The target is the chemotaxis protein CheW from Halobacteriales.

Target sequence: MSKSVADVQVLVFRLEDKRYCVDIAHVDEIVDREKLTQLPNSKPHVEGVMDLRGTTTTIVNPKTVLELDDSETGDRVVVFDTEGEGSTGWLIDEVSQVVSVDEEELDESVESESVHGVVRRGDDFVVWLKPSAIHA

Starting binder sequence: RRLVFRDRDGRVIATLPLRLVLEAAPAGYSNFRIVEFESDGRTYRAYFNRRFRFRALADEDGRIVATSRAELQ

Backbone model:
Amino acid sequence: MSKSVADVQVLVFRLEDKRYCVDIAHVDEIVDREKLTQLPNSKPHVEGVMDLRGTTTTIVNPKTVLELDDSETGDRVVVFDTEGEGSTGWLIDEVSQVVSVDEEELDESVESESVHGVVRRGDDFVVWLKPSAIHA
Amino acid sequence: RRLVFRDRDGRVIATLPLRLVLEAAPAGYSNFRIVEFESDGRTYRAYFNRRFRFRALADEDGRIVATSRAELQ
């Protein structure tokens, strides 16, 4: 059985003028961006590392992976709970909502390497992302 | 002791007695604790993950208006 009835909660956030979401179960915390230490020879979407309470967290820019205008980076970080690989955080522009997603609202036919599906929210669409395709 | 929710400018948005968070049973998907409460005449919904690092405050419309920056002693 895929997702159980109508109980999947997602964290909705903004990149530029578009809304995205991820399963909230993957999120460890939301913090303000602090100074990043750049890493030599890192992948293009890796912005650097940030110290969180003595733990090094790798910071990536989803805008780069999603081929959005990445000339301006956000100042909020969504930190993910990654099993055994150290912490990864995403630079986002704004944290918007926590919402419950019904199966009726989710269109999985729009799946790709980085996209799980699209969620209908009134007059808007929210793109549900696969965190593994964006992590470092 | 009270949990204080501040906006990014440091302004206090709401306060929530810590006791209510600790007494709340995990609910819903992912074992999040969700506490609905009133502060200064307004209704809020607070979300906490298992580690209490995810601390988000939503208004009546579901918009996130604060993340906790400090806990009052």
């Amino acid at each position: 059985m895929s997702k159980s009835v109508a109980d999947v909660q997602v964290l909705v956030f903004r990149l530029e003028d578009k809304r995205y979401c991820v399963d909230i179960a993957h999120v460890d915390e939301i913090v303000d961006r602090e100074k990043l230490t750049q890493l030599p020879n890192s992948k293009p979407h890796v912005e650097g590392v940030m110290d969180l309470r003595g733990t090094t967290t790798t910071i990536v820019n989803p805008k780069t992976v999603l081929e959005l205008d990445d000339s301006e980076t956000g100042d909020r970080v969504v930190v993910f709970d990654t099993e055994g690989e150290g912490s990864t955080g995403w630079l986002i522009d704004e944290v918007s909502q926590v919402v419950s997603v019904d199966e009726e609202e989710l269109d999985e036919s729009v799946e790709s390497e980085s996209v799980h599906g699209v969620v209908r929210r009134g007059d808007d669409f929210v793109v549900w992302l696969k965190p593994s395709a964006i992590h470092a | 002791r009270r949990l204080v929710f501040r906006d990014r400018d440091g302004r206090v948005i709401a306060t929530l007695p810590l006791r209510l968070v600790l007494e709340a049973a995990p609910a819903g998907y992912s074992n999040f604790r969700i506490v609905e409460f009133e502060s200064d005449g307004r209704t809020y919904r607070a979300y906490f993950n298992r580690r209490f690092r995810f601390r988000a405050l939503a208004d009546e419309d579901g918009r996130i208006v604060a993340t906790s920056r400090a806990e009052l002693q």

Nothing here has been tested at the bench: all structures and effects on binding are a model's predictions.

The first mutant is R63P, at a binder loop arginine that only grazes the target's Ser96 and Gln97. Adding it should make binding much weaker than for the starting design, our initial reference. The model no longer places the binder with confidence. Proline restricts the backbone, which may disturb the hydrogen bond from neighboring Ile64 to the target's Ser96.

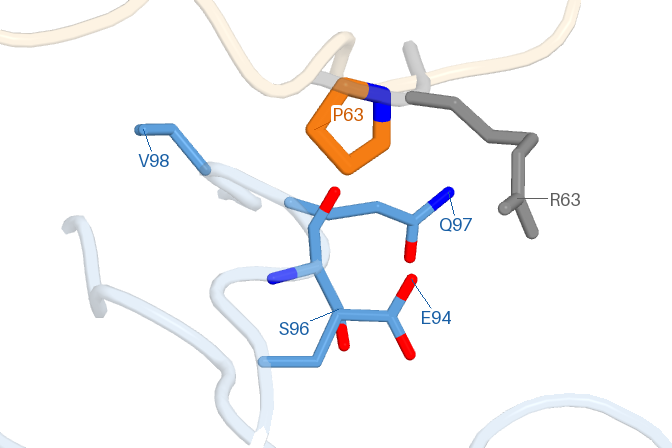
R63P, laid onto the earlier design's pose, with the old side chain in gray, the new one in orange and the target's Glu94, Ser96, Gln97 and Val98 in blue. These views use one predicted model apiece and draw its polar contacts as dashes; a bond that most other predictions lack is treated as absent in the text.

Next comes R53G/F54K/R63N. Besides Arg63, this replaces the binder's Arg53, which forms a salt bridge with the target's Asp28, and Phe54, which rests against the target's Ile24, Val27 and Ile30. In simulations, the mutant is predicted to bind far less favorably than the reference, with no reliable pose. Losing a charge pair and a hydrophobic contact together is a plausible cause, though the three mutations can't be separated.

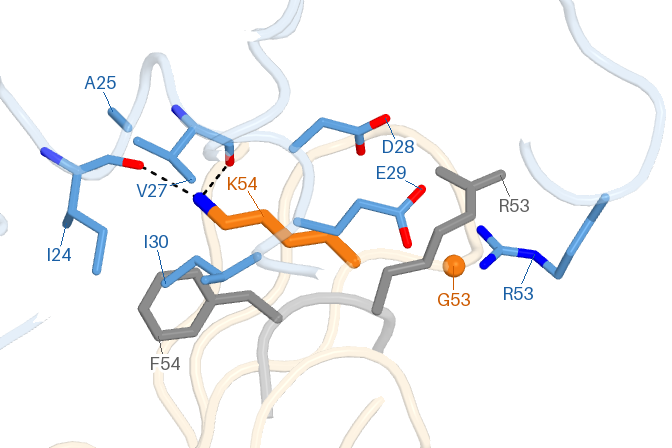
F54K and R53G near the target's Ile24, Val27, Asp28, Glu29 and Ile30.

R8S/Y47F/R63M changes Arg63 along with Arg8, a loop residue paired with the target's Asp32 and Asp75, and Tyr47, a strand residue lying against the target's Val98. Under these mutations, predicted binding is much worse, and the binder's position is uncertain. Serine cannot replace Arg8's salt bridges, making it a suspect, but either companion could contribute.

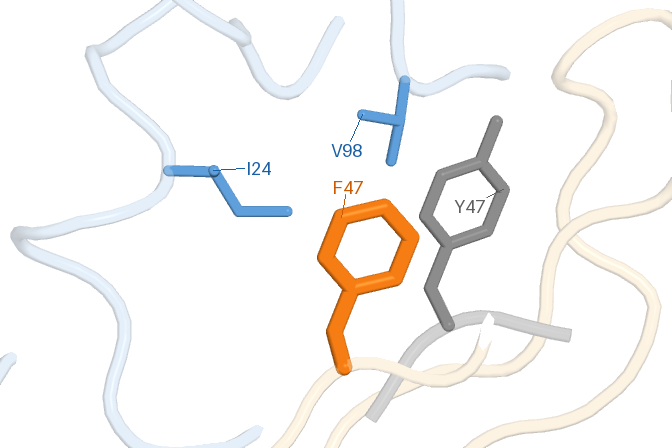
Y47F beside the target's Ile24 and Val98.

G62M puts a long side chain on a loop glycine that brushes the target's Ser96, Gln97 and Val98. The mutation should weaken binding sharply. No dependable complex emerges, perhaps because the loop needs glycine's flexibility or has no room for more atoms.

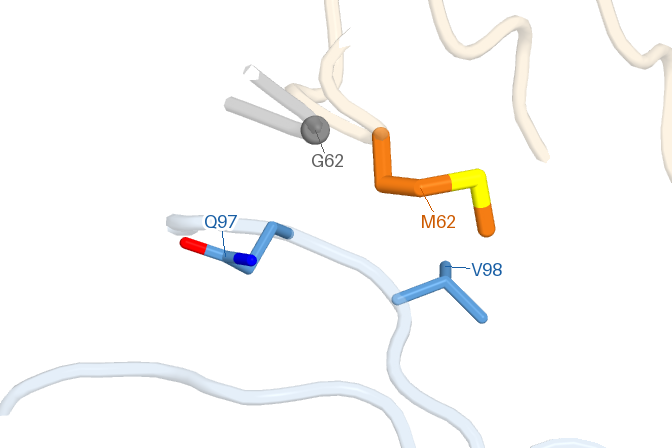
G62M next to the target's Gln97 and Val98.

R51H/R53E/F54I alters the binder's Arg53 and Phe54 together with Arg51, which forms salt bridges to the target's Asp28 and Asp81. The modelled mutant binds far less favorably than the reference and has no well-defined pose. Two positive charges disappear and a negative one arrives beside an acidic surface, which could outweigh keeping position 54 hydrophobic.

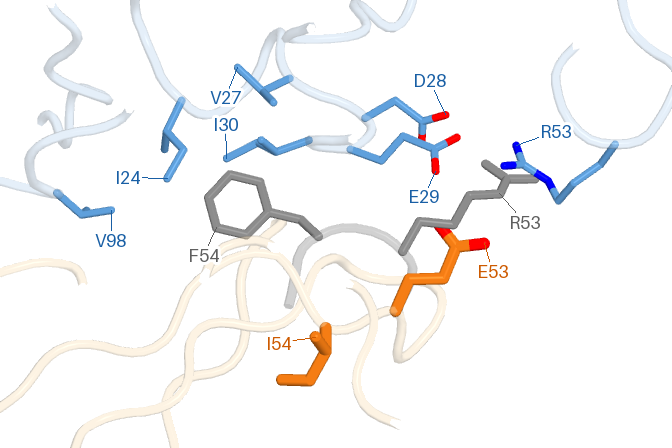
F54I and R53E, laid onto the earlier design's pose, near the target's Ile24, Val27, Asp28, Glu29 and Ile30.

N49Y/R53Y/F54W places large aromatics at Arg53, Phe54 and Asn49, a strand residue in light contact with the target's Val27 and Asp28. With these, binding is predicted to be much worse. The model cannot settle on a placement; crowding and the loss of Arg53's charge are both possible explanations.

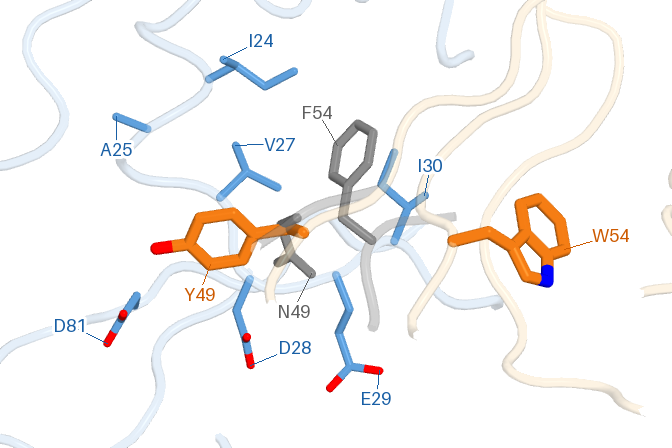
F54W and N49Y, laid onto the earlier design's pose, near the target's Ile24, Val27, Asp28, Ile30 and Asp81.

R63N/I64V pairs a change at lightly engaged Arg63 with a smaller side chain at Ile64, which lies along the target's strand from Val95 to Val98. Adding the pair should make binding much tighter, and this mutant becomes the reference. Asn63 hydrogen-bonds to the target's Gln97, while Val64 keeps the backbone bond to Ser96 and the packing against Val95 through Gln97. The loop probably fits the strand better, though neither mutation can claim the credit alone.

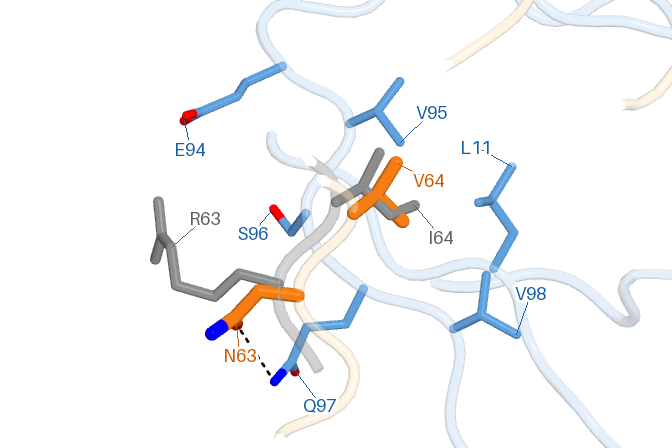
I64V and R63N along the target's strand, including Val95, Ser96, Gln97 and Val98.

R53V removes a binder arginine that now pairs with both Asp28 and Glu29 on the target, while sitting near the target's own Arg53. This mutant is predicted to bind less favorably than the reference. Val53 finds no lasting contact, and Phe54 loses its hold on the target's Ile24, Val27 and Asp28. New hydrogen bonds from the binder's Asn49 and Arg55 apparently don't compensate, suggesting that a positive charge at 53 is useful despite the like charge nearby.

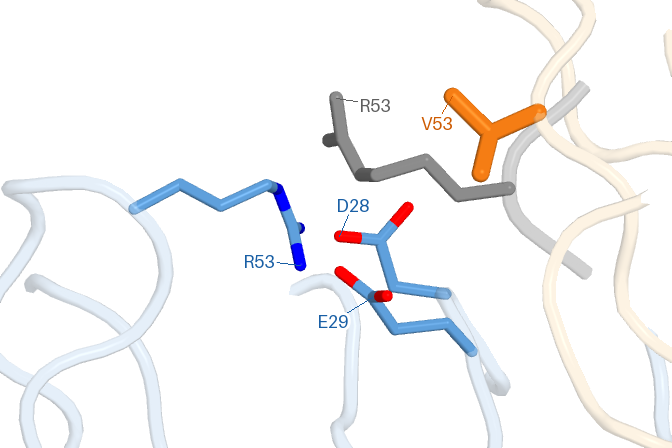
R53V near the target's Asp28, Glu29 and Arg53.

R45L/F54R changes Arg45, a strand residue with no consistent target contact, and Phe54, which covers the target's Ile24, Val27, Glu29 and Ile30. Under this pair, modelled binding is much worse, with no trustworthy pose. A charge facing a largely hydrophobic patch is the likelier problem, although R45L isn't tested separately.

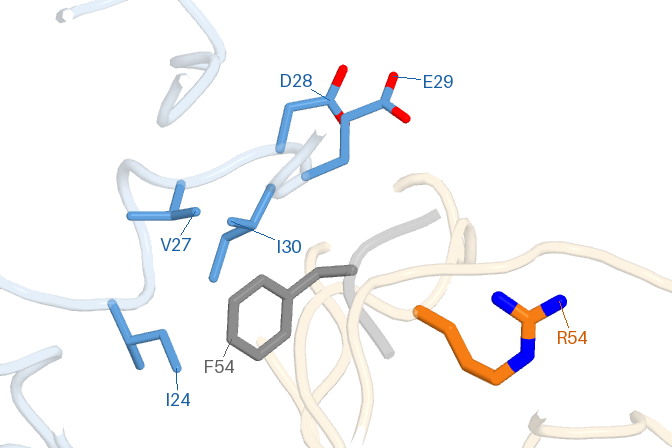
F54R by the target's Ile24, Val27, Asp28, Glu29 and Ile30.

R55L replaces another strand arginine that has no steady partner on the target. It should make binding tighter, and it is carried forward into the reference. Leu55 settles against the target's Ile24, Val27 and Asp28, while Phe54 gives up its contacts with those residues. The binder's Phe32 also reaches the target's Ala25, and Ile34 and Tyr47 reach Gln9. Leucine seems to take over the hydrophobic patch, letting the binder sit more snugly.

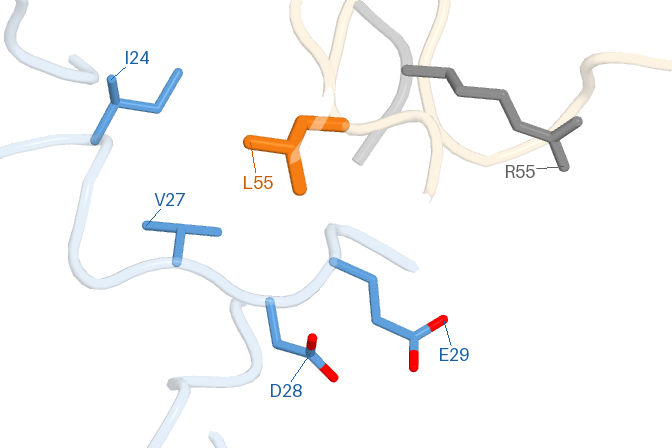
R55L beside the target's Ile24, Val27, Asp28 and Glu29.

R50K swaps one positive residue for another at a loop position paired with the target's Asp81. The modelled mutant binds about as favorably as the reference, which stays unchanged. Lys50 keeps that salt bridge and adds one to the target's Glu83. Such pairs may be worth little here, as water competes for exposed charges.

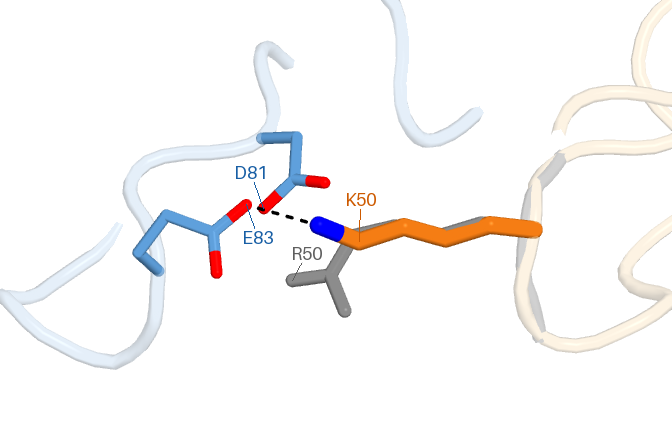
R50K with the target's Asp81 and Glu83.

R50E/L55V/N63Y reverses the charge facing the target's Asp81, shortens the leucine on Ile24, Val27 and Asp28, and replaces the asparagine bonded to Gln97. Under these mutations, predicted binding is better, and all three join the reference. Val55 contacts a purely hydrophobic trio on the target, Ile24, Val27 and Ile30. Tyr63 lies against Gln97, and the binder's Tyr29 gains a hydrogen bond to the backbone of Gln9. Glu50 sits near the like-charged Asp81, so improved packing may be outweighing some repulsion, but the individual effects are unknown.

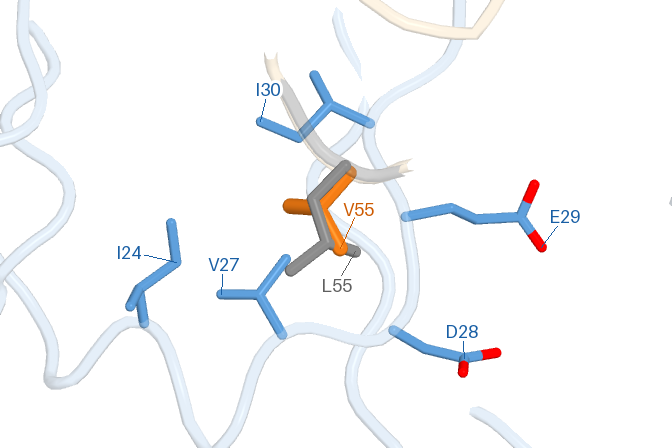
L55V among the target's Ile24, Val27, Asp28, Glu29 and Ile30.

Y47R replaces a tyrosine that now hydrogen-bonds to the target's Gln9 and packs against Gln9, Ile24 and Val98. Adding it should weaken binding, so it is not kept. Arg47 retains the bond to Gln9 and touches Ile24, but loses Val98, and the binder's Tyr29 lets go of the target's Val8, Gln9 and Asp23. The ring seems to support neighboring contacts in a way a flexible, charged chain cannot.

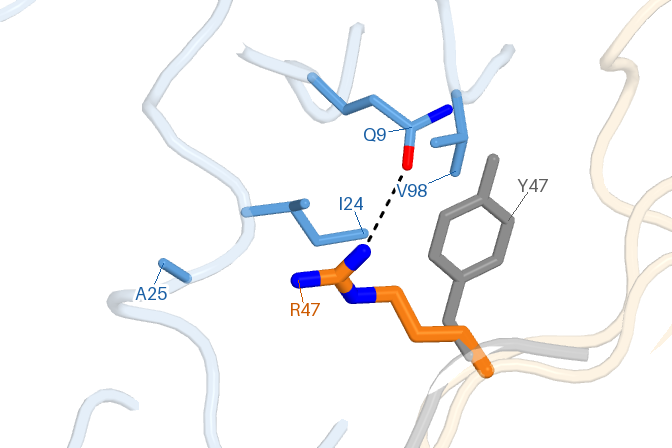
Y47R near the target's Gln9, Ile24, Ala25 and Val98.

V64S puts a small polar residue where valine rests on the target's Val95, Ser96 and Gln97 and makes a backbone bond to Ser96. From simulations, the mutant is expected to bind far less favorably than the reference, and its placement is unreliable. Serine could in principle make the same backbone bond, so the branched hydrophobic side chain is probably what it lacks.

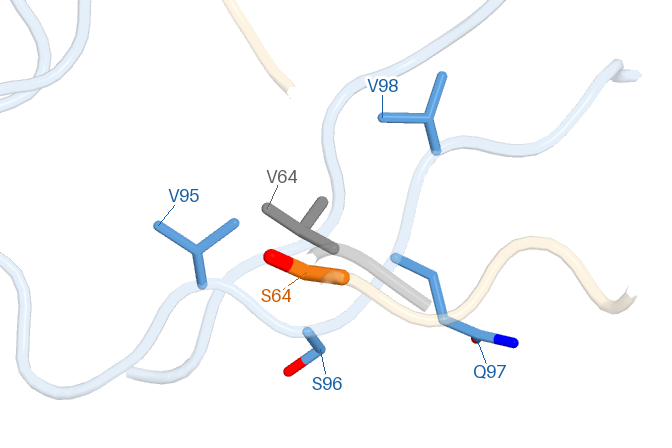
V64S beside the target's Val95, Ser96, Gln97 and Val98.

R51H/R53K changes two binder arginines: Arg51, paired with the target's Asp28 and Asp81, and Arg53, now paired with Glu29. Predicted binding is essentially unaffected, and the reference stands. His51 makes no persistent contact, while Lys53 forms salt bridges with both Asp28 and Glu29. Either lysine compensates, or Arg51's bridges contribute little.

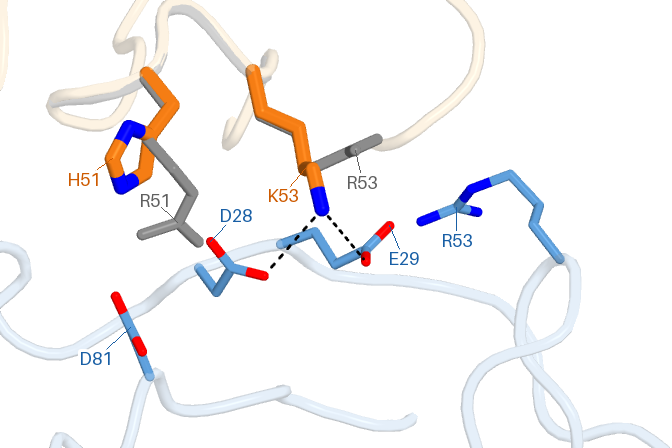
R53K and R51H near the target's Asp28, Glu29, Arg53 and Asp81.

R51Q changes Arg51 alone, removing the charge that faces the target's Asp28 and Asp81. It should make little difference to binding, and it is not carried forward. Gln51 has no stable partner on the target, which suggests that those salt bridges are dispensable in this design.

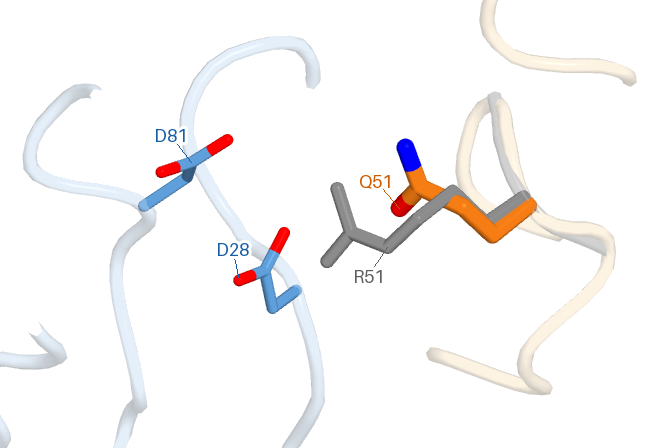
R51Q near the target's Asp28 and Asp81.

R8G/G62H/V64T alters Arg8, still paired with the target's Asp32 and Asp75; Gly62, now backbone-bonded to Val98; and Val64, which sits on Val95 through Gln97. The modelled mutant binds far less favorably than the reference and yields no convincing pose. Lost salt bridges, bulk at 62 and polarity at 64 each echo an earlier setback, so any or all could be responsible.

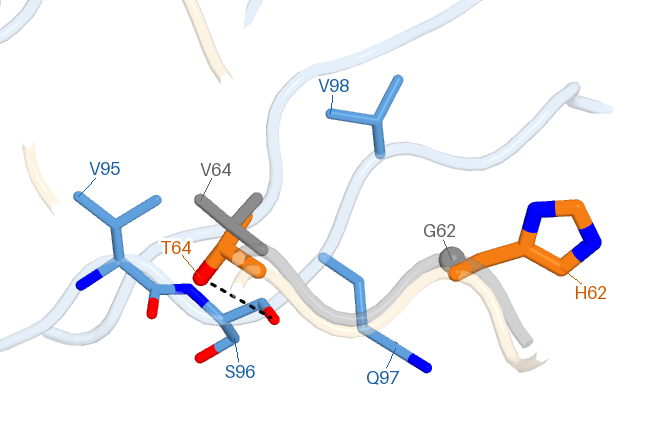
V64T and G62H along the target's Val95, Ser96, Gln97 and Val98.

R45E/N49H/R53E changes Arg45, which skims the target's Val98; Asn49, hydrogen-bonded to the side chain and backbone of Asp28; and the binder's Arg53, paired with Glu29. Under these mutations, computed binding is much worse. Glu45 makes no regular contact, while His49 bonds to the backbone of the target's Ala25 and leans on Val27, Asp28 and Asp81. Glu53 lands near Asp28, and Arg51's salt bridges vanish. Charge repulsion is a likely contributor, though it isn't isolated.

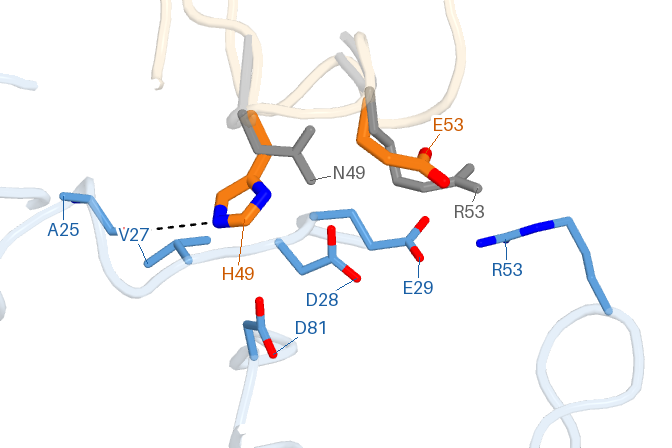
N49H and R53E near the target's Ala25, Val27, Asp28, Glu29, Arg53 and Asp81.

V55R/T67I restores arginine where valine covers the target's Ile24, Val27 and Ile30, and replaces a loop threonine that touches Ile30 and hydrogen-bonds to Arg76. Adding the pair should make binding weaker, so the reference stays. Arg55 again finds no steady partner, and Ile67 trades the hydrogen bond for contact with the target's Val95. Phe54 returns to Ile24 and Val27, while the binder's Phe32 and Ile34 lose Gln9. This looks like a reversal of the shift seen with R55L, although T67I may contribute too.

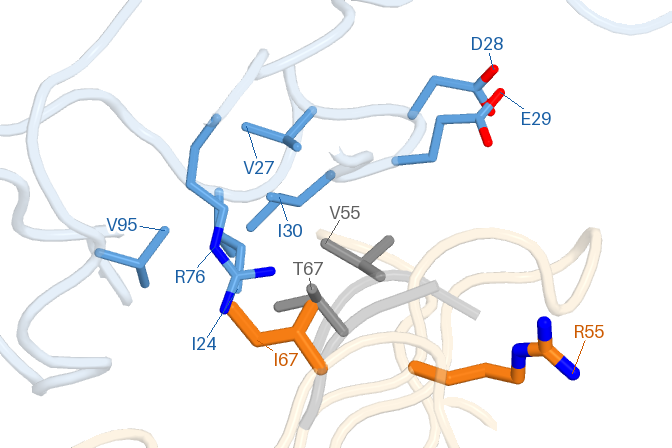
T67I and V55R near the target's Ile24, Val27, Ile30, Arg76 and Val95.

The best design overall carries R50E/R55V/R63Y/I64V. It is predicted to bind far better than the starting design, with a confidently modelled interface.

Final binder sequence: RRLVFRDRDGRVIATLPLRLVLEAAPAGYSNFRIVEFESDGRTYRAYFNERFRFVALADEDGYVVATSRAELQ

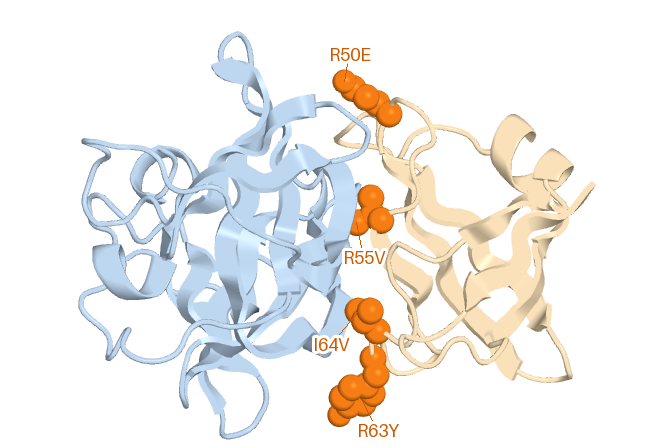
The final complex, with the target in pale blue, the binder in pale orange and the side chains that differ from the start as orange spheres.

The predictions favor a binder that covers two parts of CheW. One is the hydrophobic patch of Ile24, Val27 and Ile30, best served by valine or leucine at binder position 55 rather than arginine, with Tyr47 and Tyr29 extending the contact toward the target's Gln9. The other is the strand from Val95 to Val98, where the binder's Gly62 and Val64 make backbone hydrogen bonds. Here the model prefers glycine at 62, a branched hydrophobic residue at 64, and asparagine or tyrosine at 63 to meet the target's Gln97.

Charges appear to matter selectively. The predictions favor arginine or lysine at binder position 53, facing the target's Asp28 and Glu29, whereas positions 50 and 51 tolerate losing their salt bridges. The binder's Arg8 and Phe54 are prudent to keep: every mutant replacing either fares much worse in the model, though always with other mutations present. The changes to avoid, by these predictions, are bulk at 62, proline at 63, a polar side chain at 64, arginine at 47 and an acid at 53.